Shaping a nanobody against a Clostridium HIRAN domain protein

Target, a HIRAN domain-containing protein: MKDNVIIIGYKDTEFENDKKEKISLIKVSYLTKNNGEAIGYLPSQTTFKDLDKQRILQSLDCVPGLFEAEYGVVPGKNNKPELKVISFNFVKPIQISSLFESK

Starting nanobody: EVQLVESGGGLVQAGGSLRLSCAASGFTSNFDMTTWYRQAPGKEREWVAAIDNNGNTLYADSVKGRFTISRDNSKNTVYLQMNSLKPEDTAVYYCNVQILISPGYYLSYWGQGTQVTVSS

Backbone model:
Amino acid sequence: MKDNVIIIGYKDTEFENDKKEKISLIKVSYLTKNNGEAIGYLPSQTTFKDLDKQRILQSLDCVPGLFEAEYGVVPGKNNKPELKVISFNFVKPIQISSLFESK
Amino acid sequence: EVQLVESGGGLVQAGGSLRLSCAASGFTSNFDMTTWYRQAPGKEREWVAAIDNNGNTLYADSVKGRFTISRDNSKNTVYLQMNSLKPEDTAVYYCNVQILISPGYYLSYWGQGTQVTVSS
Repeated sequence: MKDNVIIIGYKDTEFENDKKEKISLIKVSYLTKNNGEAIGYLPSQTTFKDLDKQRILQSLDCVPGLFEAEYGVVPGKNNKPELKVISFNFVKPIQISSLFESK
Repeated sequence: EVQLVESGGGLVQAGGSLRLSCAASGFTSNFDMTTWYRQAPGKEREWVAAIDNNGNTLYADSVKGRFTISRDNSKNTVYLQMNSLKPEDTAVYYCNVQILISPGYYLSYWGQGTQVTVSS
């Protein structure tokens, strides 16, 4: 399944946990089509770790921007199969920084 | 009416093979993920294999290398090829389908199950 999304931002984080293990992740925040359950657009967030993080970073040509998201089966909680966003394909940039300027 | 019908179960000797089918009818859209589950007597239901509508697959460790999940979009059917069957594979096998409505929200449907019995 593929769908258009607006990636509004991402955060690239590396840290050590309490067990001295290196944690490398990216959290991607995006908007999807409004399905009528809300007024406006409620953001979604997904996280990619390690090798998946590196692959996703290479696909984030310009953020914020319009992307095509692909959903697929991945291991979820307790290794149970779950449908999640597995990739983003860049379509075009979206300019939003000027919208925060004072009038 | 939405229906899921499993078939292809039966009695087989250890080392044998069976092919299960999960046929869907009454759906207005393709399902986004199909997962085979199994439940042995006195045990909790456990997932076995999953396939998405792009053909990506996931297998439980206990069946990896022996079972193959596949689908035929023209027939709206998902298959589970079970090779090198062991008595431990004896269970009722269920298919579960999911249709993604929005992030974090999906519809889920279950079949009635098909019995697989592997004799030693």

The site combines the target's strand residues Met1 to Asp3, Ser44, Tyr71 to Pro75 and Asn79 to Leu83 with loop residues Thr32 to Asn34, Glu37, Leu42 and Pro43. Numbering is sequential along each chain, with no antibody scheme. All structures and outcomes here come from computation, and none has been measured.

Each mutant is compared with the template, the best design so far. The first template is the starting nanobody, which the model cannot place reliably on the target.

Q: M33R+L58H+L100F alters one residue in each of the binder's three CDR loops, none with a known contact. Does it show enhanced affinity?

A: No, predicted affinity is diminished. The mutant also lacks a reliable position, so contacts cannot explain why.

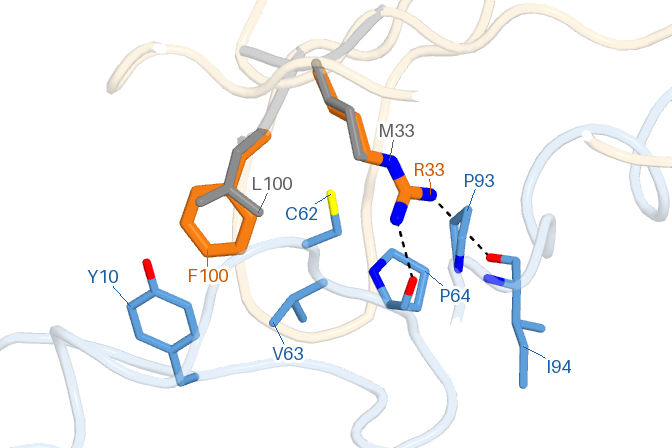
M33R and L100F (old binder overlaid on the new pose) near target Tyr10, Val63 and Ile94, with old side chains gray, new ones orange and target residues blue. Each close-up shows one of several predicted models, with close polar atoms joined by dashes; the text counts only contacts that most of the models share.

Q: Consider L58Q+P103Y, in CDR2 and CDR3, again with no established contacts. Does it raise, lower or preserve binding?

A: It lowers predicted binding. Neither the polar glutamine nor the aromatic tyrosine comes with a settled interface, and the cause is unclear.

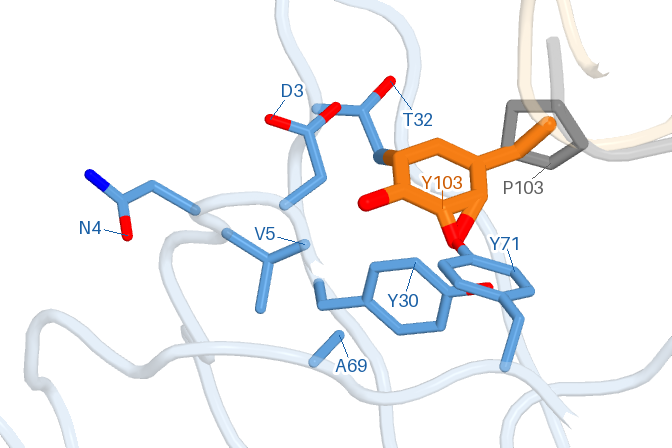
P103Y with target Tyr30, Thr32 and Tyr71.

Q: What is the net effect of Q98E+L100G, at two CDR3 residues without known partners?

A: A net loss in modelled binding. The mutant adds a negative charge and removes a hydrophobic side chain, but its placement is too uncertain to blame either.

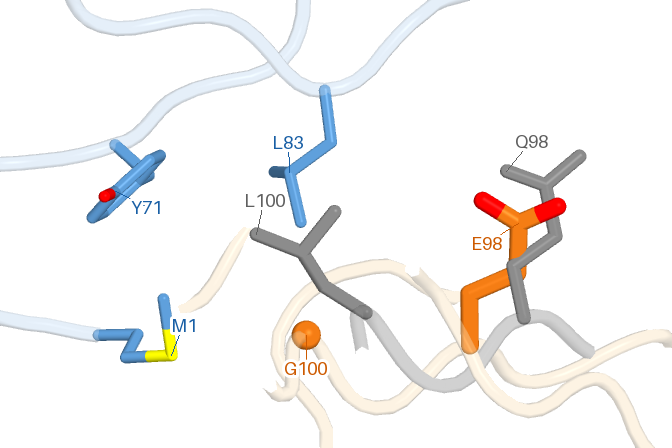
L100G and Q98E with target Met1, Tyr71 and Leu83.

Q: Suppose F31K+I101K were introduced, replacing hydrophobic residues in CDR1 and CDR3 that have no defined contacts. What would happen to binding?

A: It is predicted to improve, and this mutant becomes the template. A credible complex appears, in which binder Lys31 lies against the target's Met1, Asp3 and Tyr71 and forms a salt bridge with Asp3. Binder Lys101 makes a backbone hydrogen bond to target Asn35. Lysine offers a greasy stem and a charged tip, which plausibly suits the mixed patch around Asp3, though the two changes share the credit.

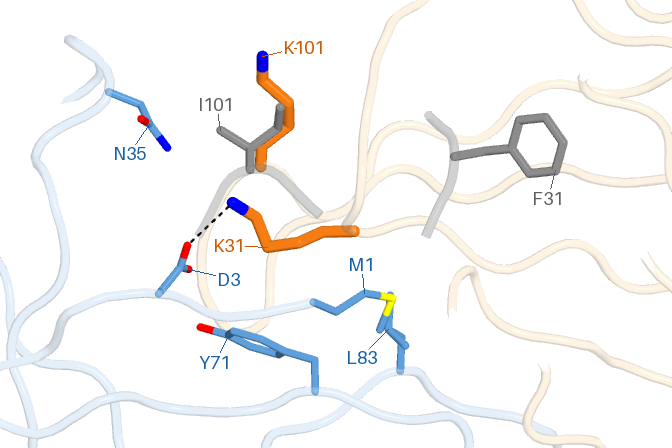
F31K and I101K with target Met1, Asp3, Asn35 and Tyr71.

Q: Any binding benefit from T57A+L58E? In CDR2, Thr57 grazes the target's Val73, while Leu58 rests on its Val73, Pro75 and Pro81.

A: None. It is a large predicted liability, and the binder no longer has a dependable position. Pressing a carboxylate against valine and prolines is probably costly, since it gives up water and finds no partner.

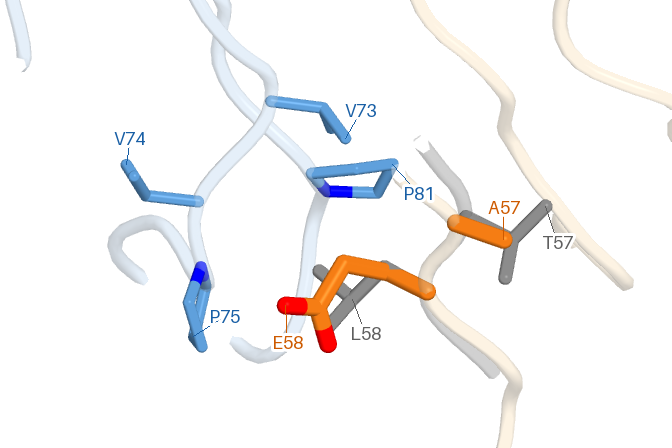
L58E and T57A with target Val73, Pro75 and Pro81.

Q: Does K31I+M33A+K101I show enhanced affinity over the template? Binder Lys31 pairs with target Asp3, Met33 covers target Val73, Pro81, Glu82 and Leu83, and Lys101 bonds to target Asn35.

A: No, computed affinity is diminished, and the placement becomes uncertain. Isoleucine cannot form the salt bridge and alanine has little reach, so either loss could matter.

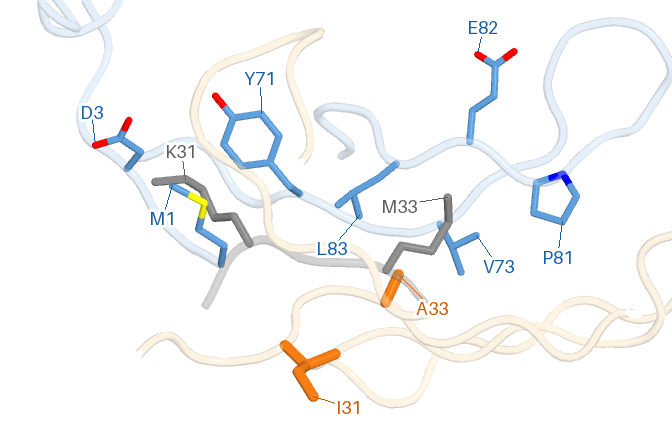
M33A and K31I with target Asp3, Val73, Pro81 and Leu83.

Q: Consider T57N+K101R+Y105G. Binder Thr57 skims target Val73, Lys101 bonds to target Asn35, and Tyr105 leans on target Glu37. Is binding raised, lowered or preserved?

A: The prediction is that it is preserved, and the template stays. Binder Asn57 still skims Val73, Arg101 forms a salt bridge with Glu37, and Gly105 touches nothing consistently. Nearby, binder Ser102 gains a hydrogen bond to target Thr32, while Tyr106 loses one to target Leu83. Gains and losses may simply cancel.

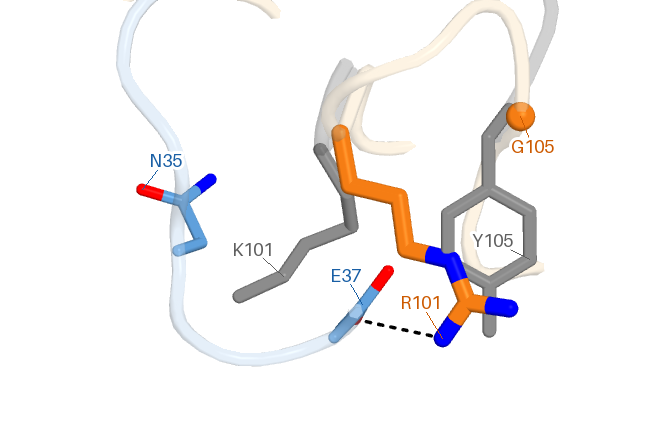
K101R and Y105G with target Asn35 and Glu37.

Q: What is the net effect of K31I+M33V? Binder Lys31 sits on the target's Met1, Asp3 and Tyr71, and Met33 on its Val73 and Pro81 to Leu83.

A: A large net loss in predicted binding, with no trustworthy complex. Keeping binder Lys101 is evidently not enough. The missing salt bridge and valine's short, branched shape are both plausible causes.

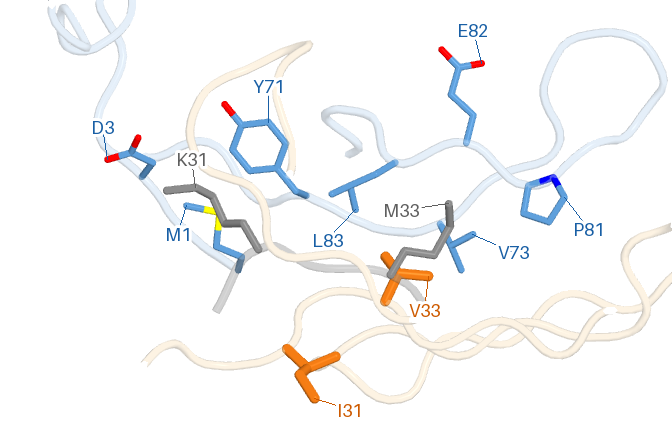
M33V and K31I with target Asp3, Tyr71, Val73 and Pro81.

Q: Suppose K31S+D52N+L100I were introduced. Binder Lys31 pairs with target Asp3, Asp52 touches target Met1 and hydrogen-bonds to the Val73 backbone, and Leu100 meets target Tyr71. What would happen?

A: Binding is expected to weaken, and the model cannot settle on a position. Every replacement of binder Lys31 has had this effect, which suggests that it is an anchor, although other changes always accompany it.

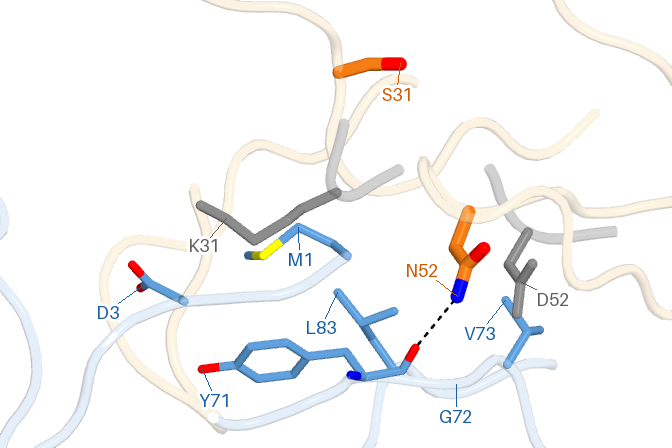
D52N and K31S with target Met1, Asp3 and Val73.

Q: Any benefit from L58I+K101M+Y106N? Binder Leu58 lies on the target's Val73, Pro75 and Pro81, Lys101 bonds to its Asn35, and Tyr106 touches its Leu83 and hydrogen-bonds to that backbone.

A: No predicted benefit and no harm, so the template stands. Binder Ile58 covers the same patch plus target Val74, and Met101 keeps the backbone bond. Asn106 makes no lasting contact, and Lys31 slips off target Met1. A similar hydrophobe seems acceptable at 58, and the charge at 101 looks dispensable.

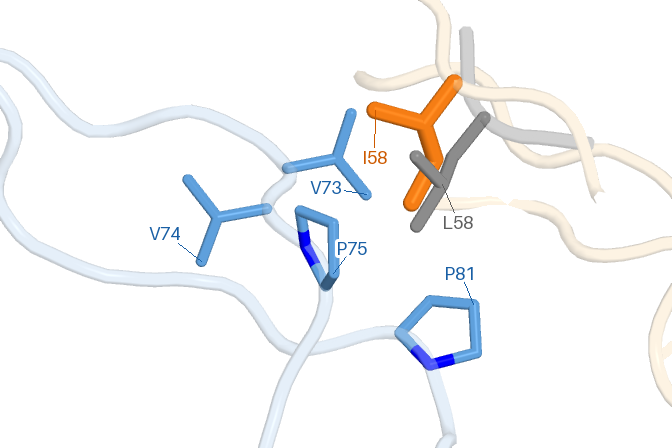
L58I with target Val73, Val74, Pro75 and Pro81.

Q: Does M33L+N54S+N56G show enhanced affinity? Binder Met33 contacts the target's Val73 and Pro81 to Leu83, Asn54 rests on its Met1, and Asn56 brushes its Gly72 and Val73.

A: Yes, predicted affinity is enhanced, making this the template. Binder Leu33 keeps methionine's partners, while Ser54 and Gly56 only graze target Met1 and Val73, respectively. Binder Tyr106 no longer presses against target Leu83. The contacts do not explain the gain, though a less flexible leucine or a more comfortable CDR2 turn might.

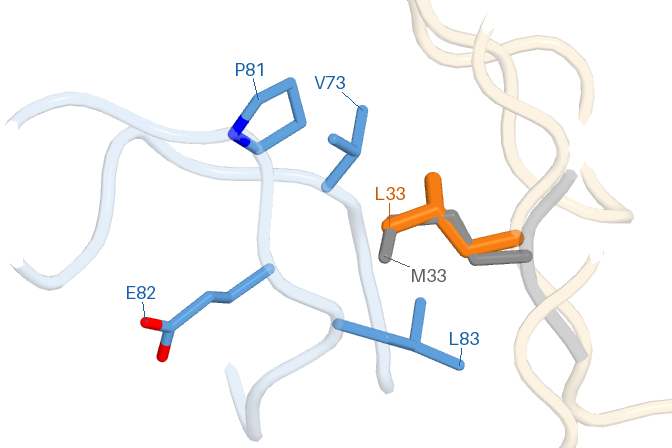
M33L with target Val73, Pro81, Glu82 and Leu83.

Q: Consider L58R+Y106I. Binder Leu58 sits against target Pro75 and Pro81, and Tyr106 hydrogen-bonds to the backbone of target Leu83. Does this raise, lower or preserve binding?

A: It sharply lowers modelled binding and leaves no reliable placement. Since binder Tyr106 gave way to asparagine without net harm, Arg58 is the likelier cause. Like glutamate, it brings charge to a nonpolar patch.

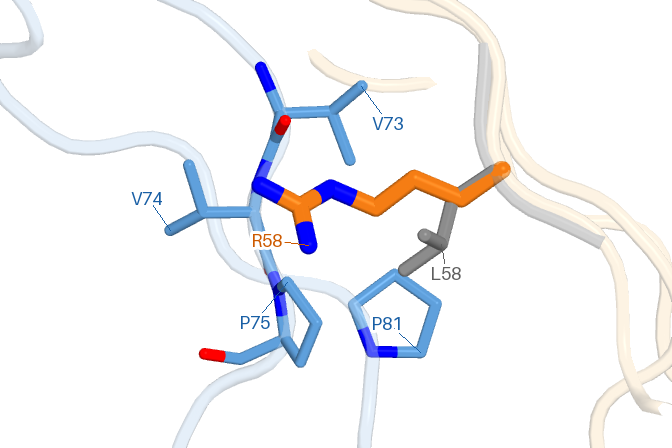
L58R with target Val73, Pro75 and Pro81.

Q: What is the net effect of L33K+P103L? Binder Leu33 covers the target's Val73 and Pro81 to Leu83, and Pro103 touches its Tyr30, Thr32 and Ser44.

A: A net loss in computed binding. Binder Lys33 still reaches Glu82 and Leu83 but leaves Val73 and Pro81, with no salt bridge to Glu82 in return. Binder Leu103 moves to target Glu37 and Leu42, and Lys101 trades target Asn35 for a salt bridge with Glu37. Poorer hydrophobic coverage at 33 may be responsible, as may the shifted CDR3.

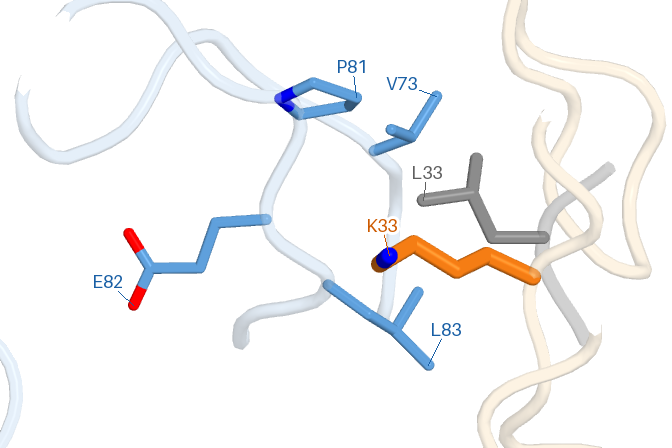
L33K with target Val73, Pro81, Glu82 and Leu83.

Q: Suppose N53R+P103G were introduced, where binder Asn53 touches target Met1 and Pro103 lies against target Tyr30, Thr32 and Ser44. What would happen to binding?

A: It is expected to improve, and the mutant takes over as template. Binder Arg53 stays on Met1, and both Gly103 and Gly104 now make backbone hydrogen bonds to Ser44. Binder Asp52 leaves Met1, and Lys101 loses its bond to target Asn35. Glycine has the backbone NH and freedom that proline lacks, which may let CDR3 fit against Ser44, though arginine could contribute too.

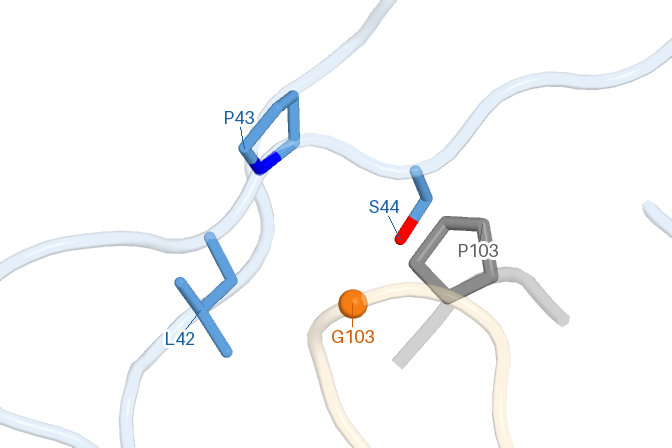
P103G with target Leu42, Pro43 and Ser44.

Q: Any benefit from R53V+S102R? Binder Arg53 lies on target Met1, and Ser102 sits against target Glu37, hydrogen-bonding through both backbone and side chain.

A: None. The predicted penalty is large. Binder Val53 still touches Met1, while Arg102 spreads over target Asn34, Asn35 and Glu37 without either hydrogen bond or a salt bridge. Serine's close fit seems more useful here than an opposite charge, but the loss of Arg53 may also count.

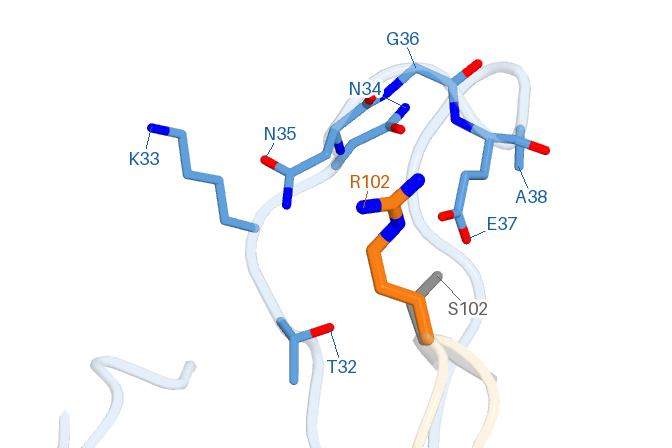
S102R with target Asn34, Asn35 and Glu37.

Q: Does L100I+G103P show enhanced affinity? Binder Leu100 touches target Tyr71, and Gly103 makes a backbone bond to target Ser44.

A: No, predicted affinity is greatly diminished. Binder Ile100 keeps Tyr71 and adds target Leu83, but Pro103 touches only target Thr32. Both backbone bonds to Ser44 vanish, as does one bond from binder Ser102 to target Glu37. This supports the idea that proline distorts the loop, although isoleucine is not cleared.

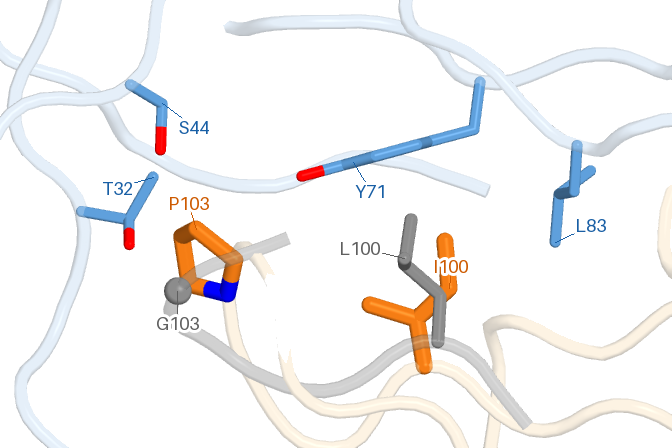
G103P and L100I with target Thr32, Ser44, Tyr71 and Leu83.

The best design carries F31K+M33L+N53R+N54S+N56G+I101K+P103G. Its predicted binding is far better than the starting nanobody's, with moderate confidence in the interface.

Final nanobody: EVQLVESGGGLVQAGGSLRLSCAASGFTSNKDLTTWYRQAPGKEREWVAAIDRSGGTLYADSVKGRFTISRDNSKNTVYLQMNSLKPEDTAVYYCNVQILKSGGYYLSYWGQGTQVTVSS

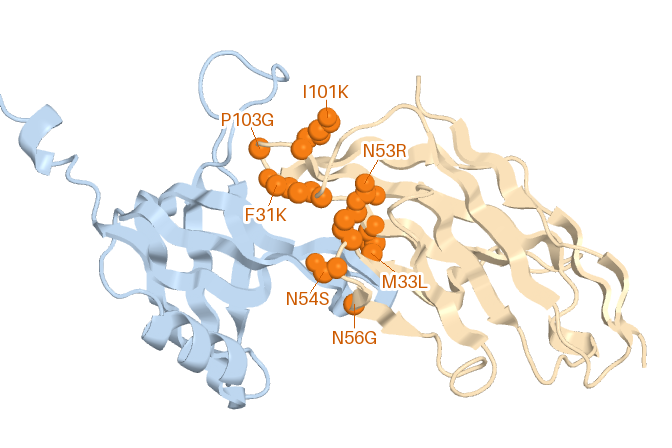
The whole final complex, with the target pale blue, the binder pale orange and side chains that differ from the start as orange spheres.

What does this target want from a binder? The predictions favor lysine at binder position 31, paired with target Asp3, and uncharged hydrophobes on the target's Val73, Pro75 and Pro81: leucine at 33, and leucine or isoleucine at 58. The binder's unchanged Trp47 and Ala50 also meet Pro81, and Trp47 hydrogen-bonds to the backbone of target Asn79. In CDR2, Asp52 and Ser54 bond to the backbone of target Val73 and Met1, respectively, with Arg53 resting on Met1.

In CDR3, the predictions favor Leu100 against target Tyr71, a small hydrogen-bonding serine at 102 for target Glu37, and glycines at 103 and 104 for target Ser44. Position 101 appears more forgiving. They argue against losing Lys31, charge at 33 or 58, short side chains at 33, arginine at 102 and proline at 103. Because every mutant combines changes, each of these preferences remains an inference.